The target is the bacterial UPF0235 protein C3F10_08020: MARLSVRVTPRASRDSVEGFDADGTLRVRVTAAPADGAANAAVTKLLARTLDLPGRDIVLVSGATARQKVFEIPVELAEARTRVDAHRNR

The starting antibody Fv, numbered sequentially along each chain: VH: QVQLVQSGAEVKKPGASVKVSCKGSGYTFTEYQIHWVRQAPGQRLEWIGEIQPMVGMTKYNQKFKGRVTLTVDISASTAYMELSSLRSEDTAVYYCARYFRGRGRSGLDIWGQGTLVTVSS VL: DVVMTQSPLSLPVTPGEPASISCRSSQSVQTSTGNNYLNWYLQKPGQSPQLLIYGASNRFSGVPDRFSGSGSGTDFTLKISRVEAEDVGVYYCMQNLHDEPTFGQGTKVEIK

Predicted complex (target, then binder):
Amino acid sequence: MARLSVRVTPRASRDSVEGFDADGTLRVRVTAAPADGAANAAVTKLLARTLDLPGRDIVLVSGATARQKVFEIPVELAEARTRVDAHRNR
Amino acid sequence: QVQLVQSGAEVKKPGASVKVSCKGSGYTFTEYQIHWVRQAPGQRLEWIGEIQPMVGMTKYNQKFKGRVTLTVDISASTAYMELSSLRSEDTAVYYCARYFRGRGRSGLDIWGQGTLVTVSS
Amino acid sequence: DVVMTQSPLSLPVTPGEPASISCRSSQSVQTSTGNNYLNWYLQKPGQSPQLLIYGASNRFSGVPDRFSGSGSGTDFTLKISRVEAEDVGVYYCMQNLHDEPTFGQGTKVEIK
Repeated sequence: MARLSVRVTPRASRDSVEGFDADGTLRVRVTAAPADGAANAAVTKLLARTLDLPGRDIVLVSGATARQKVFEIPVELAEARTRVDAHRNR
Repeated sequence: QVQLVQSGAEVKKPGASVKVSCKGSGYTFTEYQIHWVRQAPGQRLEWIGEIQPMVGMTKYNQKFKGRVTLTVDISASTAYMELSSLRSEDTAVYYCARYFRGRGRSGLDIWGQGTLVTVSS
Repeated sequence: DVVMTQSPLSLPVTPGEPASISCRSSQSVQTSTGNNYLNWYLQKPGQSPQLLIYGASNRFSGVPDRFSGSGSGTDFTLKISRVEAEDVGVYYCMQNLHDEPTFGQGTKVEIK
């Protein structure tokens, strides 16, 4: 299990994963409003697709009402980075 | 010893609500999801929903949309399932179960003893 | 809305004989990286379900090695190499890849 830091830009034109910052934070965009439940569900779904994992295996552990969020994921961060890169090259 | 202990059997009239409790012990409650599964007499297992205790995120079977609410009390290590607007077809044994996950390894590894909910007029 | 179909639904066996149970899903339960999100559970008479197999082929802790799982994608099999009296009950497959986990109809294994 690993902890993935995510920064969310809500109310974007489309859902997308932008890549990792220098500090290891994954930047994502979602169309959902910043209302807590909608954005969290949208980010979880986007991460599940990007990382090729079931959505229930991606668990929000902090930042439920913040743009800076932490998710617990069932792969190591090096593997997550590989999967993010593979998804973006599709 | 890791276990989930559920509240006792309930008899309800149509239109009422029921709230079943599920107390976890022997493990760190916030590290695992709690899933709810029911089984009507002679029928297959049916998934109701899941809750992530850390932040309370839920997901529900669409069949129960609007009638089921899952909650947790972290300080009591207890999960709750509330089902409203009960019908006779809701007569079933209701289970809570712990969900483990990691690296393609996942499943319901610890189950409560079940709670019979009988809905009759 | 993934439908899980088990075969057979009833399986009377003689003690010491093998048993085989099929589970087929209406959609793939395998990720593009090859992981199968398919579990097998046993519900003994009057008891809660217990996990036997996860990830299609991994025995859960304490499960005897006479139980084995195989398959991928949409087609899965649970085998019991030599059925014992304690193995009676209803066996369920379950997929946990998709948003709503779904169970098969169950296969009732009985000693005849």

All structures and effects on binding described here are computed predictions, not measurements.

## Step 1: light-chain L97D

With light-chain L97D, the complex is predicted to be far looser than with the starting design, which remains the incumbent, or best design so far. Light-chain L97, in CDR-L3, rests against target P54, a natural pairing of two nonpolar side chains. Aspartate probably suits that surface poorly because its charge favors water, but the variant cannot be placed reliably on the target, so its contacts are unknown.

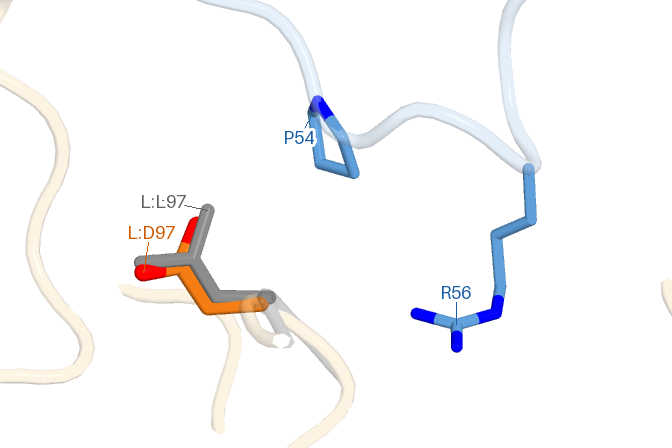
Light-chain L97D beside target P54 and R56, with the old side chain in gray, the new one in orange and target residues in blue. These views use one predicted model apiece and draw its polar contacts as dashes; a bond that most other predictions lack is treated as absent in the text.

## Step 2: light-chain N96S

Modelled with the target, the light-chain N96S variant seems to bind about as well as the incumbent, which stays. This CDR-L3 position hydrogen-bonds to target R56 through its backbone, and serine keeps that bond. A contact made by the main chain can often survive a change of side chain.

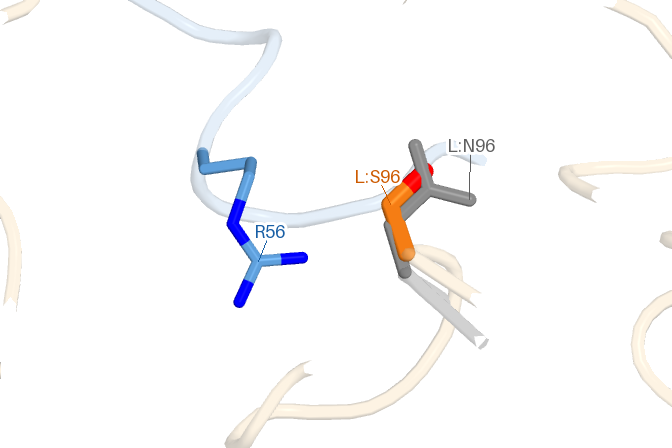
Light-chain N96S with target R56.

## Step 3: heavy-chain R101N

The mutation is heavy-chain R101N, and the predicted effect is a looser hold. The arginine, in CDR-H3, lies against target M1, D57 and V59 and forms a salt bridge with target E72. The shorter, neutral asparagine contacts only target D57. It hydrogen-bonds there, and light-chain T31 gains a bond to target D52, but these apparently cannot replace the lost reach and charge. The incumbent stays.

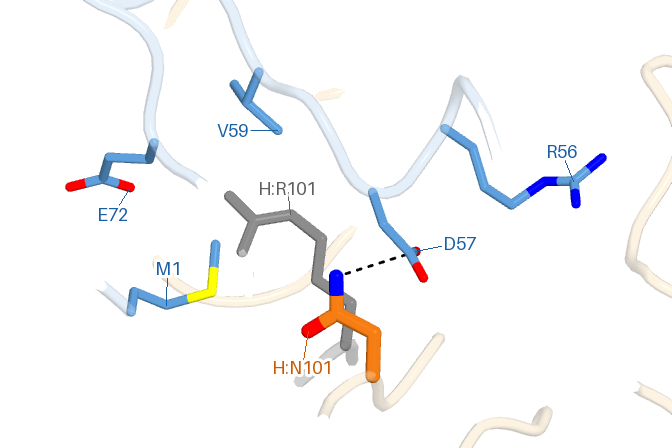
Heavy-chain R101N with target M1, R56, D57, V59 and E72.

## Step 4: heavy-chain R101G

Bearing heavy-chain R101G, the binder is expected to bind less strongly, so the arginine stays. Glycine has no side chain with which to reach target E72, and it only grazes target M1 and D57. Light-chain T33 also loses its hydrogen bonds to target D52. With step 3, this suggests that removing the arginine is costly when nothing else is changed.

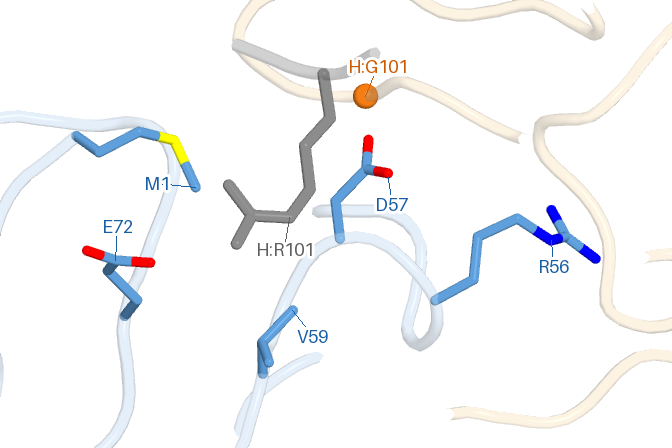
Heavy-chain R101G with target M1, R56, D57, V59 and E72.

## Step 5: light-chain P101V

The complex with light-chain P101V is predicted to be tighter, and this variant becomes the incumbent. The contacts do not explain the gain. The proline, in CDR-L3, sits against target R56, whereas valine hardly reaches it. Meanwhile, heavy-chain K59 brings a like charge near that arginine, and light-chain T31 eases away from target D52.

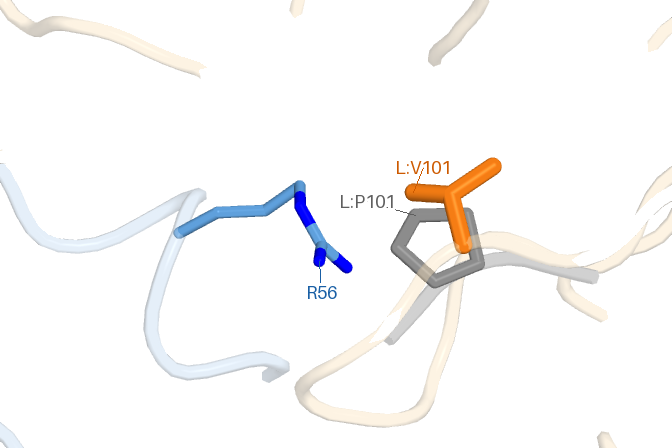
Light-chain P101V beside target R56.

## Step 6: heavy-chain Y99H

In the modelled complex, the heavy-chain Y99H variant appears to be a weaker binder, and it is not kept. The CDR-H3 tyrosine lies against target R56 and hydrogen-bonds to target D57; here histidine keeps only the first contact. Among other shifts, heavy-chain Q52 leaves target V59, heavy-chain M57 moves from target L60 to A41, and heavy-chain Q33 settles against target R56. No single contact is clearly responsible.

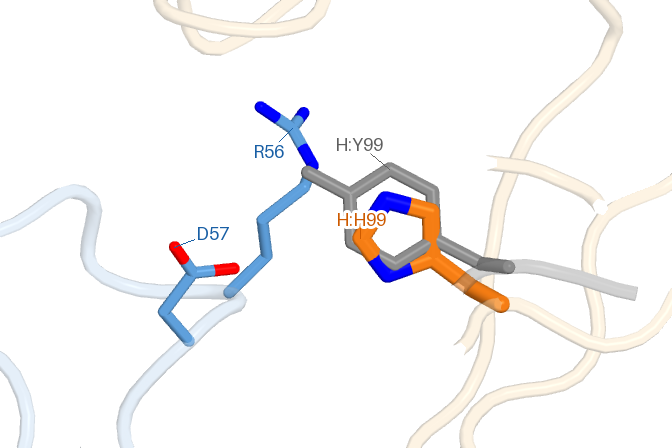
Heavy-chain Y99H with target R56 and D57.

## Step 7: heavy-chain Q52Y and R101Y, light-chain T31R

The mutations are heavy-chain Q52Y and R101Y with light-chain T31R, and the computed hold is far looser. Heavy-chain Y52 still touches target V59, and light-chain R31 gains a salt bridge with target D52. Heavy-chain Y101 preserves the arginine's packing but loses the salt bridge to target E72 and a hydrogen bond to the backbone of target D57. Those losses may contribute, though the three effects cannot be separated. The incumbent stays.

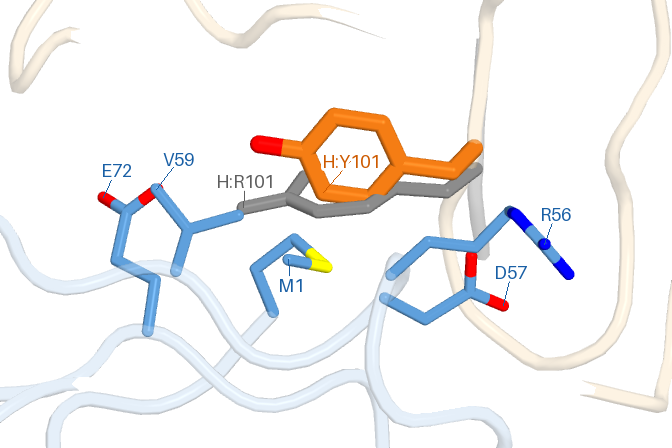
Heavy-chain R101Y with target M1, R56, D57, V59 and E72.

## Step 8: heavy-chain E50W and R101H, light-chain V101Q

Carrying heavy-chain E50W and R101H with light-chain V101Q, the binder is predicted to bind far less strongly, and none of the three is kept. In the incumbent, heavy-chain E50 and R101 form salt bridges with target R56 and E72, respectively. Removing both charges while adding a bulky tryptophan is a plausible cause, but there is no dependable model of the bound variant to confirm it.

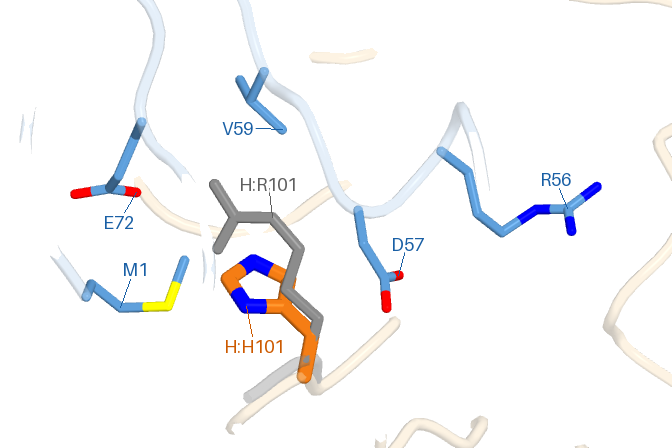
Heavy-chain R101H, laid onto the earlier design's pose, with target M1, R56, D57, V59 and E72.

## Step 9: heavy-chain R101T, light-chain S32R and T33L

With heavy-chain R101T and light-chain S32R and T33L, the complex is expected to be about as tight as with the incumbent, which stays. The threonine gives up the bridge to target E72 and most of the packing. In CDR-L1, both new residues keep backbone hydrogen bonds to target D52. Light-chain L33 also reaches target R83 and light-chain T31 bonds to target D52, although light-chain R32 nears the like-charged target R90. Gains in this loop may offset a heavy-chain loss.

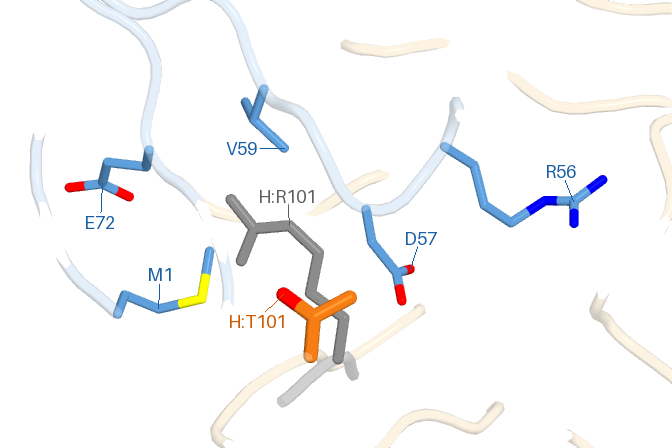
Heavy-chain R101T with target M1, R56, D57, V59 and E72.

## Step 10: heavy-chain E50D

As modelled, the heavy-chain E50D variant seems a weaker binder, so glutamate stays. From CDR-H2, the glutamate both lies against target R56 and forms a salt bridge with it. Aspartate, one methylene shorter, keeps the bridge but loses the packing. Since the charge is unchanged, side-chain length probably matters here.

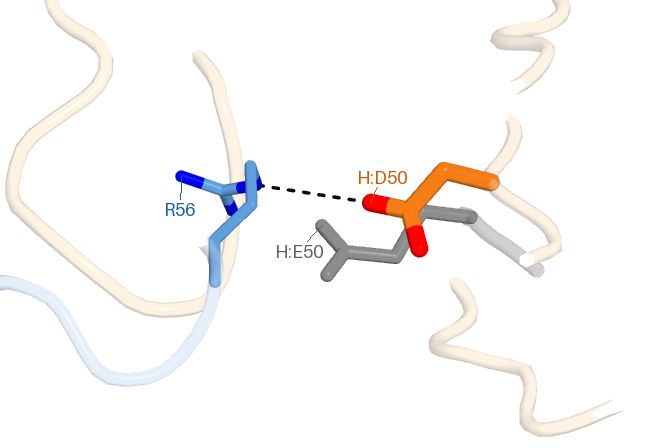
Heavy-chain E50D beside target R56.

## Step 11: heavy-chain V55P and Y99F, light-chain N96D

The mutations are heavy-chain V55P and Y99F with light-chain N96D, and the predicted hold is much looser. Heavy-chain P55 touches target A64 as well as L60, and light-chain D96 keeps the backbone bond to target R56. Heavy-chain F99, lacking a hydroxyl, loses the hydrogen bond to target D57, and heavy-chain R101 loses its bond to that residue's backbone. These losses could matter, as could proline's constraint on CDR-H2, but no cause is isolated. The incumbent stays.

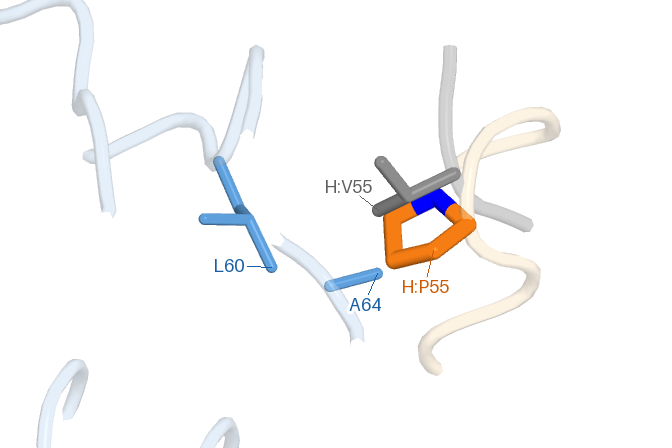
Heavy-chain V55P with target L60 and A64.

## Step 12: heavy-chain H35Y

Bearing heavy-chain H35Y, the binder is computed to bind less strongly, and the mutation is dropped. The CDR-H1 histidine only brushes target R56, whereas tyrosine hydrogen-bonds to it, and light-chain N96 gains packing there too. The added contacts do not account for the result; perhaps the larger ring crowds an already well-surrounded arginine.

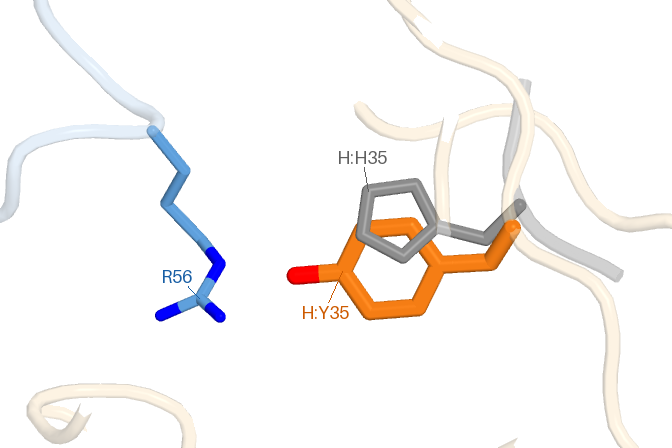
Heavy-chain H35Y with target R56.

## Step 13: light-chain E100Q

The complex with light-chain E100Q is predicted to be about as tight as with the incumbent, which stays. At this CDR-L3 position, glutamate and glutamine both make only glancing contact with target R56. The glutamate forms no salt bridge with the target, which may be why its charge is dispensable.

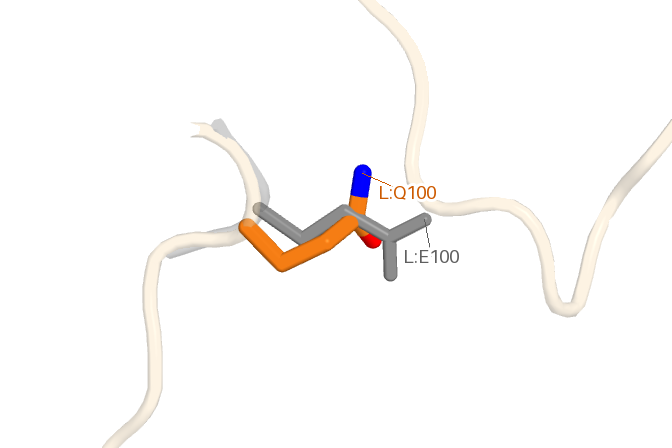
A close-up of light-chain E100Q.

## Step 14: light-chain S32N

Modelled with the target, the light-chain S32N variant seems a stronger binder, and it becomes the incumbent, retaining light-chain P101V. The CDR-L1 serine hydrogen-bonds to target D52 through both backbone and side chain. Asparagine keeps the backbone bond and exchanges the other for packing, while light-chain T31 returns to the same aspartate. A closer fit of the loop may outweigh the lost bond.

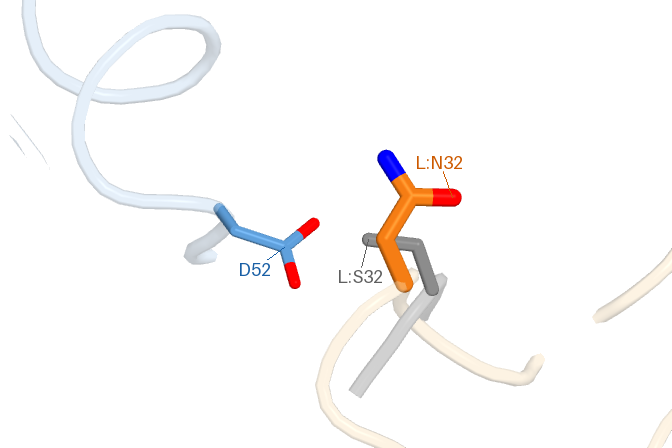
Light-chain S32N beside target D52.

## Step 15: heavy-chain E50D, G102R and S106G

The mutations are heavy-chain E50D, G102R and S106G, and the expected hold is far looser. This time the aspartate loses both packing and salt bridge with target R56. The two CDR-H3 positions, previously in faint contact with target M1, P74 and D57, make no lasting contact. Step 10 suggests that the aspartate contributes, and the other mutations may unsettle the loop. The incumbent stays.

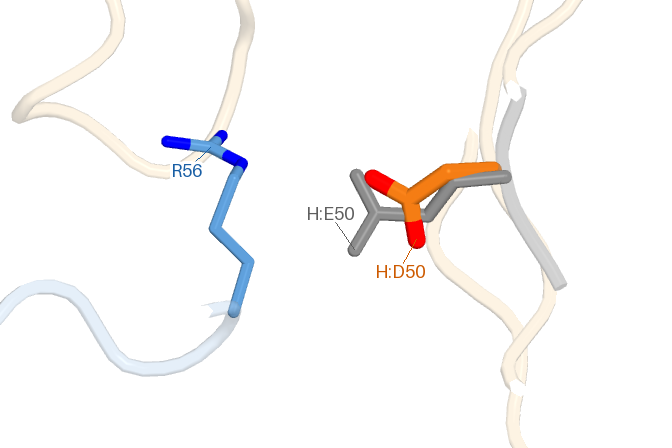
Heavy-chain E50D with target R56.

## Step 16: light-chain E100S

Carrying light-chain E100S, the binder is predicted to bind with roughly unchanged strength, so the incumbent stays. Serine, like glutamate, scarcely meets target R56. Together with step 13, this suggests that neither the charge nor the length of this side chain contributes much.

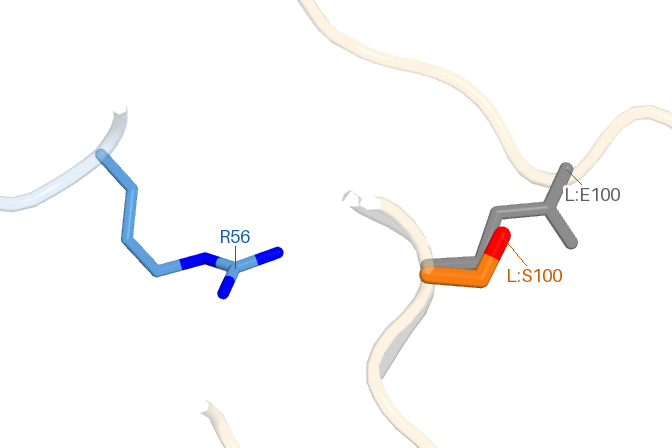
Light-chain E100S with target R56.

## Step 17: heavy-chain Y99H

With heavy-chain Y99H, now alongside light-chain N32, the complex is predicted to be looser, and the incumbent stays. Here histidine keeps both the packing against target R56 and the hydrogen bond to target D57, so loss of that bond cannot explain both this step and step 6. Heavy-chain Q33 again presses against target R56, and light-chain T31 loses its packing with target D52. The cause remains unclear.

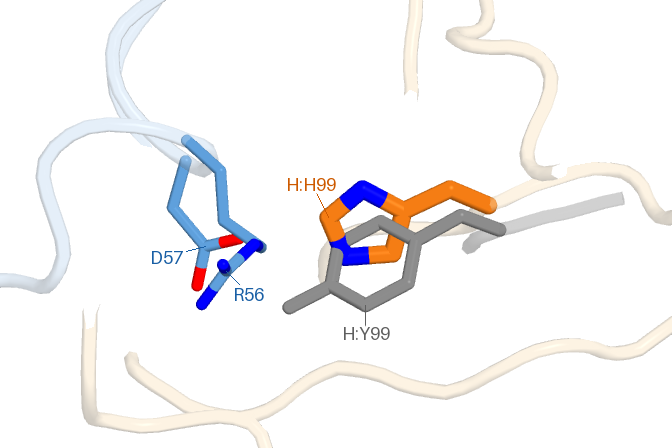
Heavy-chain Y99H beside target R56 and D57.

## Step 18: heavy-chain Q33S, Y99H and R105A

In the modelled complex, the variant with heavy-chain Q33S, Y99H and R105A appears to be a stronger binder, and it becomes the incumbent. The serine, in CDR-H1, gives up glutamine's hydrogen bond to the backbone of target R56. The histidine now bonds to that backbone while keeping tyrosine's contacts with target R56 and D57. The alanine skims target D57 and P74, replacing an arginine with no stable target contact.

Elsewhere, heavy-chain E31 gains a salt bridge with target R3 and packing with target V61, and heavy-chain Q52 bonds to the backbone of target I58. Heavy-chain K59 no longer sits near target R56, though packing with target M1 and N40 is lost. The smaller serine may let histidine settle differently, but the gain can be credited only to the three mutations together.

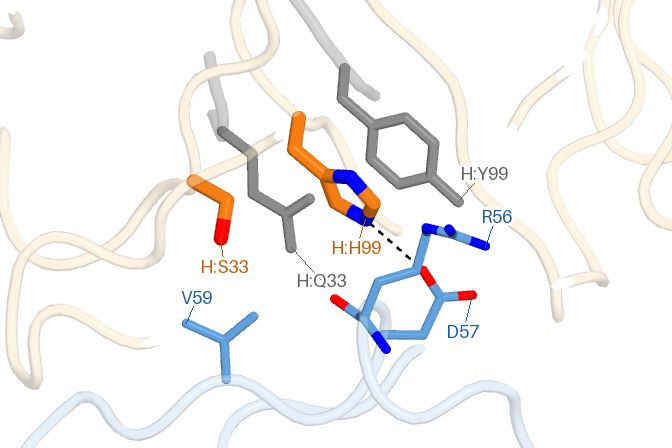
Heavy-chain Y99H and Q33S with target R56, D57 and V59.

## The final design and the target's preferences

The best design overall carries light-chain S32N and P101V with heavy-chain Q33S, Y99H and R105A, and it is predicted to bind far more strongly than the starting design.

Its sequence: VH: QVQLVQSGAEVKKPGASVKVSCKGSGYTFTEYSIHWVRQAPGQRLEWIGEIQPMVGMTKYNQKFKGRVTLTVDISASTAYMELSSLRSEDTAVYYCARHFRGRGASGLDIWGQGTLVTVSS VL: DVVMTQSPLSLPVTPGEPASISCRSSQSVQTNTGNNYLNWYLQKPGQSPQLLIYGASNRFSGVPDRFSGSGSGTDFTLKISRVEAEDVGVYYCMQNLHDEVTFGQGTKVEIK

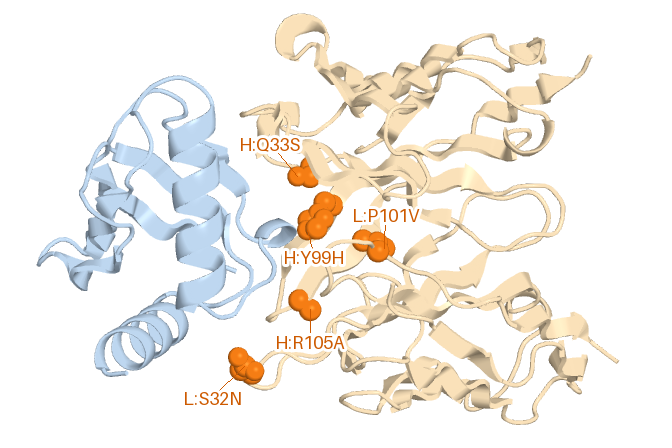
The whole final complex, with the target in pale blue, the binder in pale orange and side chains that differ from the start as orange spheres.

The predictions favor a binder that surrounds target R56. Heavy-chain position 50 supplies a negative charge with glutamate's reach, and the backbone of light-chain N96, H98 and D99 supplies hydrogen bonds. Heavy-chain position 99 suits a ring that can hydrogen-bond to target D57: tyrosine, or histidine when accompanied by heavy-chain S33 and A105. A long, positive side chain at heavy-chain position 101 is favored for reaching target E72.

Around this center, the models place nonpolar light-chain L97 against target P54, and heavy-chain M54, V55 and M57 over a patch including target A41, L60 and V61. Light-chain N32 and T33 hold target D52 through hydrogen bonds and close packing, while acidic heavy-chain E31 pairs with target R3.

Light-chain positions 96 and 100 tolerate the single mutations tried. The predictions argue against aspartate at light-chain position 97 and, in the heavy chain, against shortening E50, placing tyrosine at position 35, or replacing R101 or Y99 without compensating changes.